# Minibinder design review: a DUF1849 family protein from Pseudomonadota

Target sequence: MMTSQLFASCRRLIVVGAILFLSGAAEAQSGAPGLLSHRAVYGLSKHIGSASSDVTGVKGRLEITFEVACDGWRMEQYIGFRLYHAEGAGFEHIAHLSGWESTNGADFWFNTRSYQDRELSEELGGVARLDEPGASGETRFAKPEKETVPLPAGTIFPARHLAELIATAKAGKQHLTRTVFDGSTLDSPYEITAFIGLERAPGDENVPRIVSEKRSWSFRLAYFKLEAMQPSPEFELSAVLYENGVAGDMIYDYGDFSIDVKLRELEVLPVRECVK

Starting binder: DDDDDFDDFDEDKFEFDGAMDDIMFELMAVLASGKNNSEDSIEALNDIREEAEEVYEDFKDSLDNDEAKSFYETLLDMIEAVMDWVEEKIKKK

Computed backbone of the complex, before any changes:
């Protein structure tokens, strides 16, 4: 490592604590945090290398929208796919996840609706607040039932998690574990352990131009229920992440089967203005 | 084979969902502001509730389903929760 003093030089010296957050990696390469407002569309297919018992095919689509806004980040995911089996009709899963996270990381809104075979199977919706960043807090659910549920100290929300993953990779570190509340299931928050590969070679001709010159890494994220004594995760995600927050090709691993998630379209979006 | 069985989106539903998500963005901006402990914040939250009602009224006849109403009711409950947080901060003063 070039001396950490030189990389973060005078701006990262502990003598001025505020410098550690403002002058470090964010100013040097990524901006604050340099995440791109974008929409990405992915095609879904069966992952061929997976050990699958009865799934013979997968067909579907994922759309991710991520927008930098005046006081935070807006996130949307629409995923729909059909699983095919050797016998019988296929199974269809559709989910729409949306959320908003404040810039200071203390406030988060979420709504998740899931459908199995076109029937609503689950709805989660609510608002989450930490007493301050890094502290404990609570989620006030509106769905499935009105309920207030505590969040443990150290909980973070999805946009902060993405920014920390990228910052960790830029620092040359190989792992990051965080407690993340994303409102995706009733088991949230999850303890998410990320393993980070070496920086990938630039200039991949098979990716959209907006990311072809960006630094990127392969990540593997494992999602664990809190308080679980089990060694296996509930879900795993492999992804290429670019330094601007765009996800490239991914693999969603549900245990019994896995889905290839291939980037098909990428569009830059404008920064959203606040309306009084 | 790669054809998207999911291209047949209900565009009115997507427009409604997008409009409601925009209102959620406004709601959370109140929480993130440095003024989330004042009567000005309560007034803003009431304006957001009125906006949500106007959007729902504009779309309810074209949507004609219980899903849109459920989402609207969820949004109203979220606004109420935020208002309670703001009121708690005002009283702690």
């Amino acid at each position: 490592m070039m001396t950490s003093q030189l990389f973060a030089s005078c701006r990262r010296l502990i003598v001025v604590g505020a410098i550690l957050f403002l002058s470090g990696a964010a100013e040097a390469q990524s901006g604050a945090p340099g995440l791109l407002s974008h929409r990405a569309v992915y095609g879904l297919s069966k992952h061929i290398g997976s050990a699958s018992s009865d799934v013979t095919g997968v067909k579907g689509r994922l759309e991710i929208t991520f927008e930098v806004a005046c006081d935070g980040w807006r996130m949307e995911q629409y995923i729909g796919f059909r699983l095919y089996h050797a016998e019988g009709a296929g199974f269809e899963h559709i989910a729409h996840l949306s959320g908003w996270e404040s810039t200071n990381g203390a406030d988060f809104w979420f709504n998740t609706r899931s459908y199995q075979d076109r029937e609503l199977s689950e709805e989660l919706g609510g608002v989450a607040r930490l007493d301050e960043p890094g502290a404990s807090g609570e989620t006030r659910f509106a769905k499935p039932e009105k309920e207030t549920v505590p969040l443990p100290a150290g909980t973070i929300f999805p946009a902060r998690h993405l920014a920390e993953l990228i910052a960790t990779a830029k620092a040359g570190k190989q792992h990051l574990t965080r407690t993340v509340f994303d409102g995706s299931t009733l088991d949230s928050p999850y303890e998410i352990t990320a393993f980070i590969g070496l920086e990938r070679a630039p200039g991949d001709e098979n990716v959209p131009r907006i990311v072809s010159e960006k630094r990127s890494w392969s990540f593997r994220l494992a999602y664990f229920k809190l308080e679980a004594m089990q060694p296996s995760p509930e879900f795993e995600l492999s992804a290429v992440l670019y330094e601007n927050g765009v996800a490239g090709d991914m693999i969603y691993d549900y245990g019994d089967f896995s889905i290839d998630v291939k980037l098909r379209e990428l569009e830059v979006l404008p920064v959203r203005e606040c309306v009084k | 084979d790669d054809d998207d069985d999911f291209d047949d989106f209900d565009e009115d539903k997507f427009e409604f969902d997008g409009a409601m998500d925009d209102i959620m963005f406004e709601l959370m901006a109140v929480l993130a502001s440095g003024k989330n402990n004042s009567e000005d914040s309560i007034e803003a939250l009431n304006d957001i509730r009125e906006e949500a009602e106007e959007v729902y009224e504009d779309f309810k006849d074209s949507l004609d389903n219980d899903e849109a109403k459920s989402f609207y009711e969820t949004l109203l409950d979220m606004i109420e929760a935020v208002m309670d947080w703001v009121e708690e901060k005002i009283k702690k003063k």

All structures and binding effects here were computed, not measured, and reflect a prediction model's assessment of the interface.

## p.Met78Tyr

p.Met78Tyr was expected to improve binding greatly, and the mutant became the current lead. Met78, in the binder's third helix, had rested against target Trp109, Gly125, Gly126 and Val127. Tyrosine kept those contacts, reached Ala142 and hydrogen-bonded to Asn111. Its ring plausibly covered this flat strand surface while its hydroxyl found a polar partner.

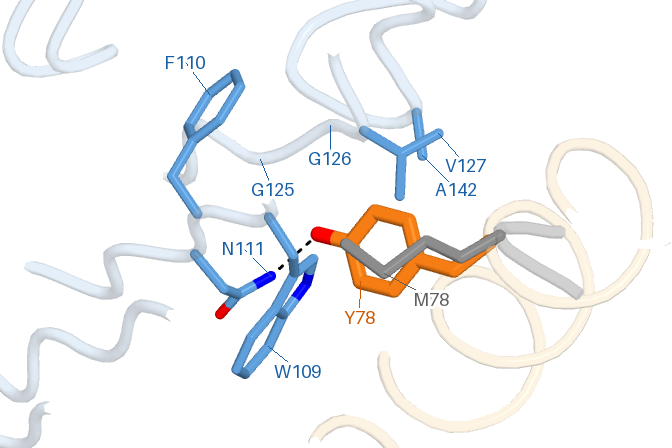
p.Met78Tyr near target Trp109, Asn111 and Val127, with the old side chain gray, the new one orange and target residues blue. Throughout, dashed lines are the polar contacts of just the one model drawn; only those that persist from model to model count as bonds in the text.

## p.Tyr78Phe

The predicted affinity for p.Tyr78Phe fell far below that of the current lead. The mutant could not be placed confidently on the target. Only the hydroxyl had been removed, suggesting that a ring here depended on the hydrogen bond to target Asn111. Tyr78 stayed.

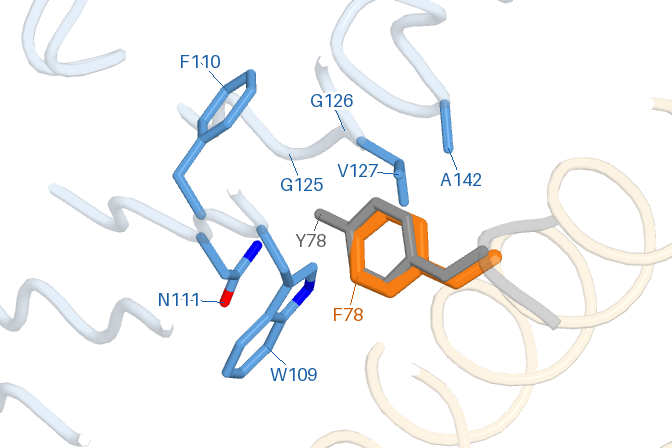
p.Tyr78Phe beside target Trp109, Asn111 and Val127.

## p.Phe25Ile/p.Met28Gln

The p.Phe25Ile/p.Met28Gln mutant was predicted to bind much less tightly than the current lead and was dropped. In the binder's first helix, Phe25 had touched target Arg74, Trp100 and Trp109, while Met28 lay against Trp100, Asp107, Phe108 and Trp109. No reliable pose remained. A polar amide may have suited this aromatic patch poorly, but the two mutations were not separated.

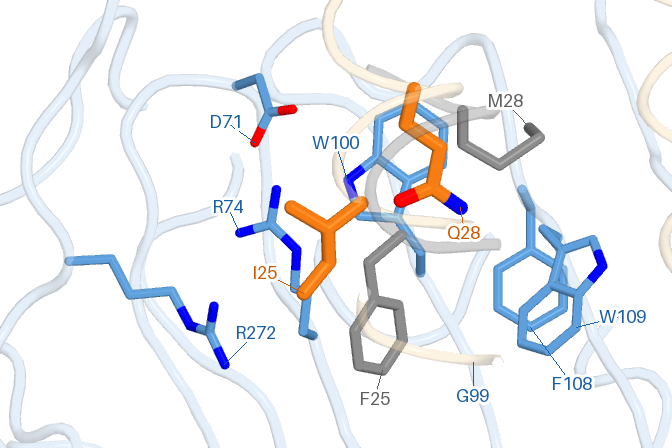
p.Phe25Ile/p.Met28Gln with target Arg74, Trp100, Phe108 and Trp109.

## p.Leu31Phe

p.Leu31Phe was expected to weaken binding sharply and was discarded. Leu31, farther along the first helix, had leaned on target Asp107. With phenylalanine the binder's placement became uncertain, perhaps because the larger, stiffer side chain did not fit there.

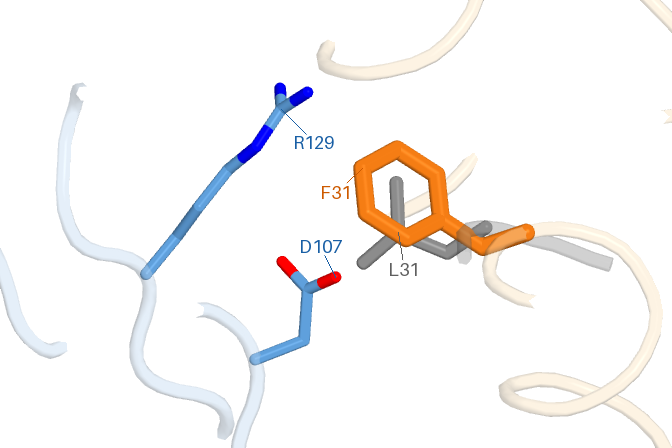
p.Leu31Phe, laid onto the earlier pose, near target Asp107 and Arg129.

## p.Phe9Ala/p.Glu67Ile

For p.Phe9Ala/p.Glu67Ile, the affinity prediction was a steep decline, so the current lead stood. Phe9, in the binder's N-terminal loop, had contacted target Ile94 and Arg118, and third-helix Glu67 had formed a salt bridge with Arg113. The mutant lacked both the ring and the charge and gave no trustworthy pose. Either loss could have been responsible.

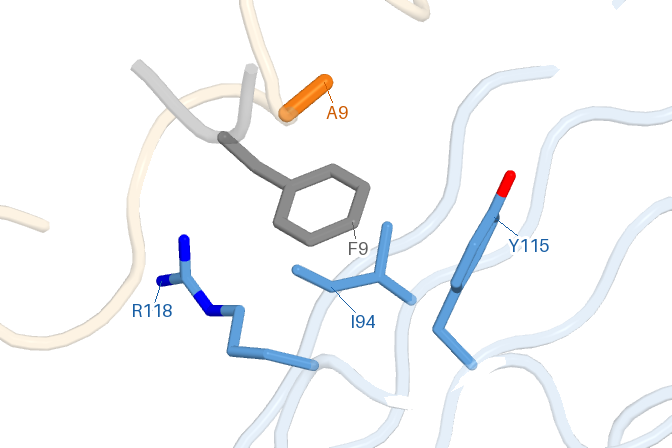
p.Phe9Ala, laid onto the earlier pose, near target Ile94, Tyr115 and Arg118.

## p.Phe25Ile/p.Tyr78Ser

The p.Phe25Ile/p.Tyr78Ser mutant was predicted to bind more tightly and became the current lead. The pose shifted. Ile25 kept target Trp100 but exchanged Arg74 and Trp109 for Cys70 and Arg272. Ser78 gave up most of tyrosine's packing, retained Val127 and hydrogen-bonded to Trp109. Binder Asp2, Asp5 and Asp21 gained contacts with target Lys59, Arg82 and Arg74, respectively.

The smaller side chains may have let the helices settle differently, though neither could be credited alone. Isoleucine's acceptability here cast suspicion on Gln28 in the earlier pair, albeit with a different residue at position 78.

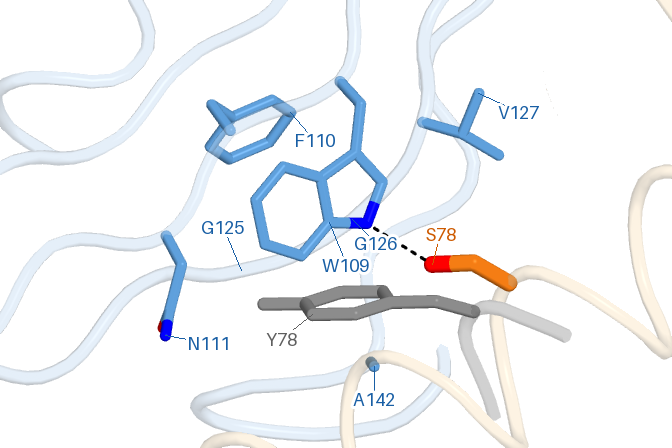
p.Tyr78Ser beside target Trp109, Asn111 and Val127.

## p.Asp2Ile/p.Asp8Tyr

p.Asp2Ile/p.Asp8Tyr was expected to leave binding about as it was, and was not kept. In the binder's N-terminal loop, Ile2 replaced a salt bridge to target Lys59 with packing against Lys59, Gly60 and Arg82, possibly an even trade. Neither residue at position 8 touched the target consistently.

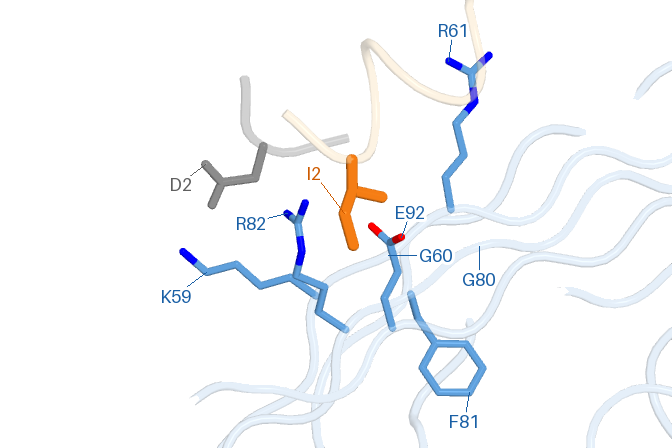
p.Asp2Ile near target Lys59, Gly60 and Arg82, with the old binder laid onto the new pose.

## p.Asp1Asn/p.Leu75His

Predicted affinity for p.Asp1Asn/p.Leu75His improved on the current lead, and both mutations were carried forward. Binder position 1 had no stable target contact before or after. Third-helix Leu75 had none either, and histidine only grazed target Trp109 and Asn111. Elsewhere, binder Asp17 gained a salt bridge to target Arg113, while Asp21 lost its bridge to Arg74 and settled against Trp109. These modest changes did not clearly explain the gain.

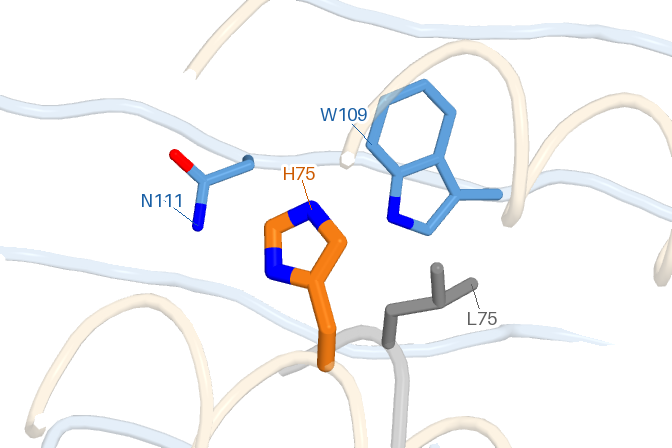
p.Leu75His beside target Trp109 and Asn111.

## p.Asp8Tyr/p.Lys35Arg

The p.Asp8Tyr/p.Lys35Arg mutant was predicted to bind about as tightly as the current lead, which was retained. Tyr8 reached target Arg118 where aspartate had lacked a partner, but binder Phe6 lost contact with target Glu92. Loop position 35 made no lasting target contact with either basic residue.

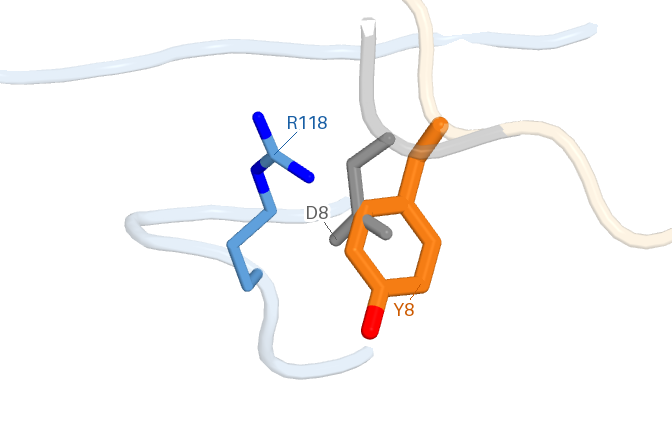
p.Asp8Tyr beside target Arg118.

## p.Asp8Tyr/p.Ala81Ile

p.Asp8Tyr/p.Ala81Ile was expected to make little difference to binding and was set aside. Tyr8 now lay against target Gly80, Glu92, Ile94 and Arg118. In the third helix, Ile81 added target Val127 and Ala142 to alanine's contact with Arg140. Losses elsewhere, including binder Thr74's hydrogen bond to target Lys143, may have offset the extra packing.

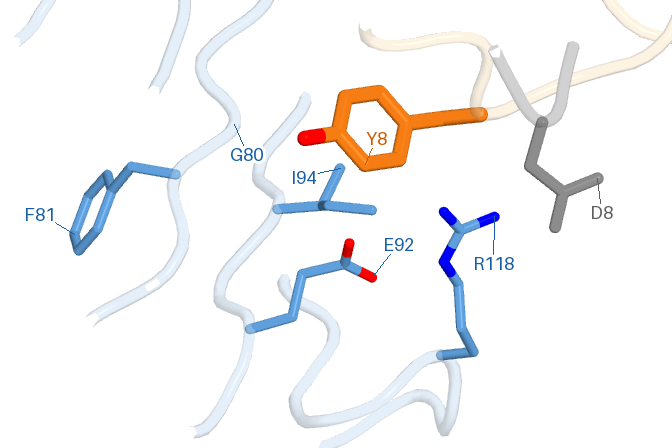
p.Asp8Tyr among target Gly80, Glu92, Ile94 and Arg118.

## p.Phe6Leu

The affinity prediction for p.Phe6Leu showed no real departure from the current lead, so Phe6 stayed. Leucine lost target Gly60 but preserved the loop's contacts with Gly80, Phe81, Arg82 and Glu92. An aromatic ring was apparently dispensable here.

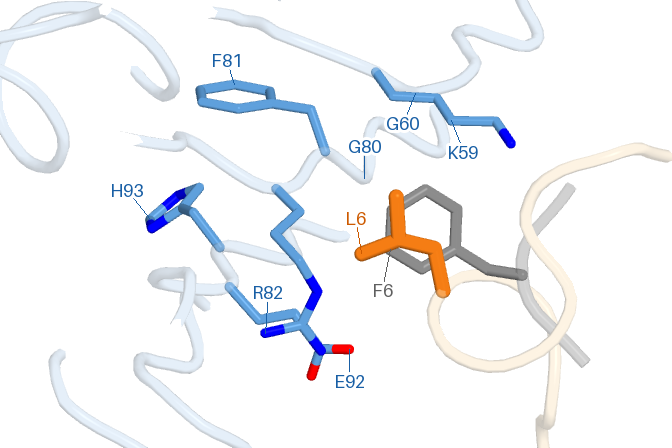
p.Phe6Leu near target Gly60, Gly80, Phe81, Arg82 and Glu92.

## p.Asp8Tyr/p.Asp17Gln

The p.Asp8Tyr/p.Asp17Gln mutant was predicted to bind much like the current lead and was not adopted. First-helix Asp17 had paired with target Arg113, whereas neutral glutamine only brushed His96, Arg113 and Tyr115. Tyr8 met target Tyr78, and binder Asp7 formed a salt bridge to Arg118, perhaps compensating. Tyr8's changing partners across mutants suggested a mobile loop.

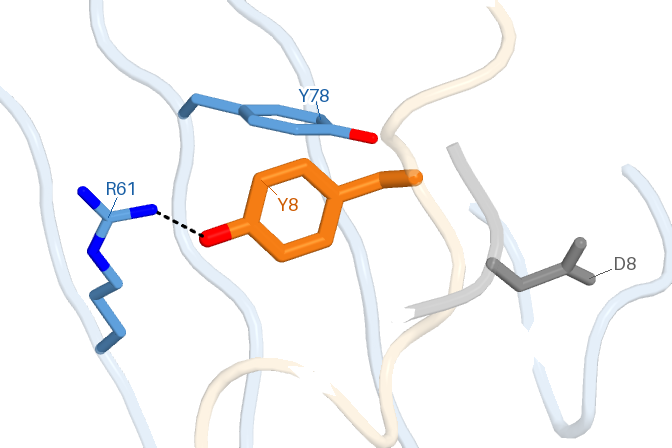
p.Asp8Tyr near target Arg61 and Tyr78, with the old binder laid onto the new pose.

## p.Phe6Tyr/p.Met28Tyr

p.Phe6Tyr/p.Met28Tyr was expected to weaken binding severely and was rejected. No dependable pose emerged. Binder Phe6 had occupied the patch around target Gly80 and Phe81, and Met28 had fitted among Trp100, Asp107, Phe108, Trp109 and Val127. A rigid tyrosine might have crowded methionine's site, although the new hydroxyl at position 6 could also have been at fault.

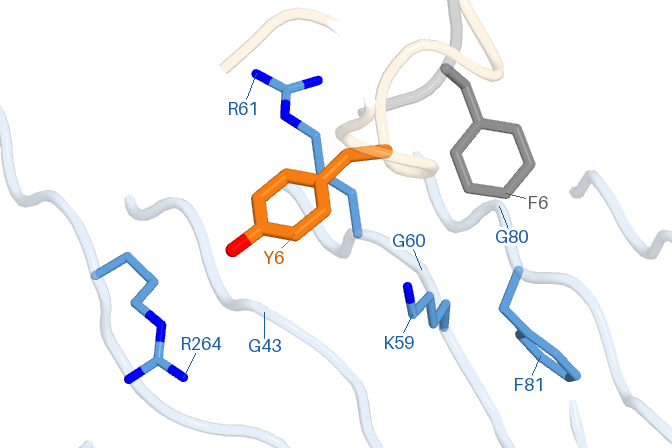
p.Phe6Tyr near target Gly60, Arg61, Gly80 and Phe81.

## p.Glu67Phe

Predicted affinity for p.Glu67Phe declined from the current lead, so Glu67 was retained. The glutamate had packed against and hydrogen-bonded to target Tyr115, while phenylalanine only rested on Arg113. This site probably preferred a polar partner, consistent with the earlier mutant containing Ile67.

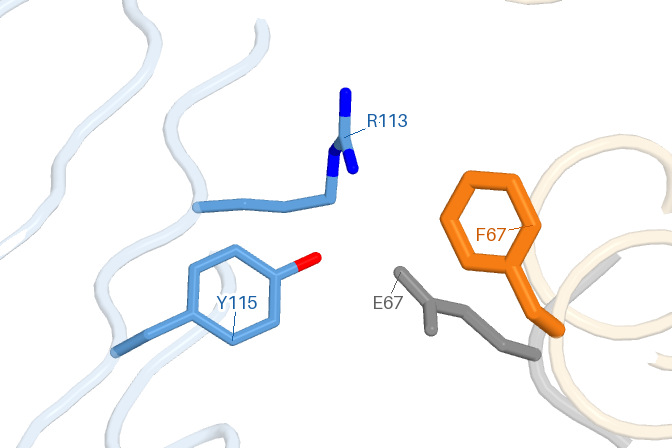
p.Glu67Phe beside target Arg113 and Tyr115.

## p.Phe6Leu/p.Asn65Lys

The p.Phe6Leu/p.Asn65Lys mutant was predicted to bind about as well as the current lead and did not replace it. Leu6 this time held none of phenylalanine's target contacts, and third-helix position 65 had no regular partner before or after. That the loop could let go at no apparent cost suggested it was a secondary anchor.

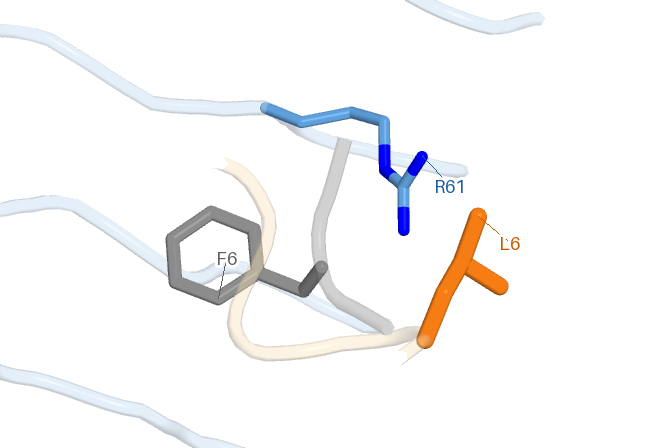
p.Phe6Leu near target Arg61, with the old binder laid onto the new pose.

## The final design and what the target wants

The best design carried p.Asp1Asn/p.Phe25Ile/p.Leu75His/p.Met78Ser relative to the start. It had a confidently modelled interface and was predicted to bind far better than the starting binder.

Final sequence: NDDDDFDDFDEDKFEFDGAMDDIMIELMAVLASGKNNSEDSIEALNDIREEAEEVYEDFKDSLDNDEAKSFYETHLDSIEAVMDWVEEKIKKK

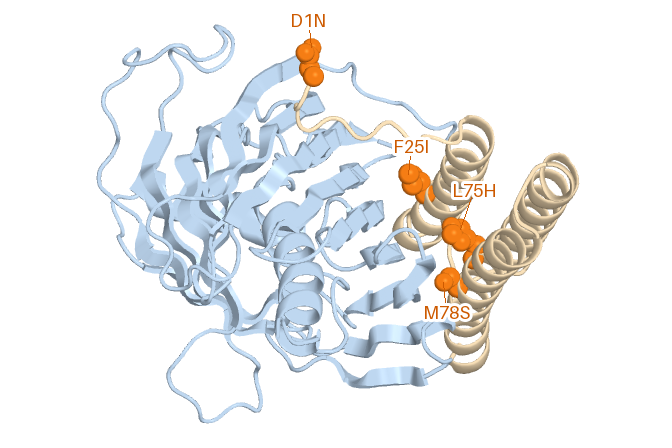
The final complex, with the target pale blue, the binder pale orange and side chains that differ from the start as orange spheres.

The predictions favored two helices laid across the target's strands. In the binder's first helix, nonpolar Met24, Ile25, Met28, Leu31 and Ala32 covered the region around target Trp100, Asp107 and Trp109. In the third, Phe71 met target Asn111 and Arg113, Val82 met Val127, and Trp85 spanned Val127, Ala128, Arg129 and Arg140 while hydrogen-bonding to Glu138. Polar binder residues bordered this core: Glu67 paired with target Tyr115, Thr74 with Glu123 and Lys143, and Asp22, Asp77 and Glu88 with Arg272, Lys146 and Arg140, respectively. Many of these positions were never varied, so their roles rested on modelled contacts alone.

At binder position 78, the predictions favored a hydroxyl-bearing side chain, either tyrosine or, together with Ile25, serine, although Ser78 was not among the final model's steady contacts. They argued against phenylalanine at 31, 67 or 78, and for keeping Met28, whose replacements both fared badly but were never tested alone. Position 6 accepted phenylalanine or leucine, and extra packing from the N-terminal loop brought no predicted gain.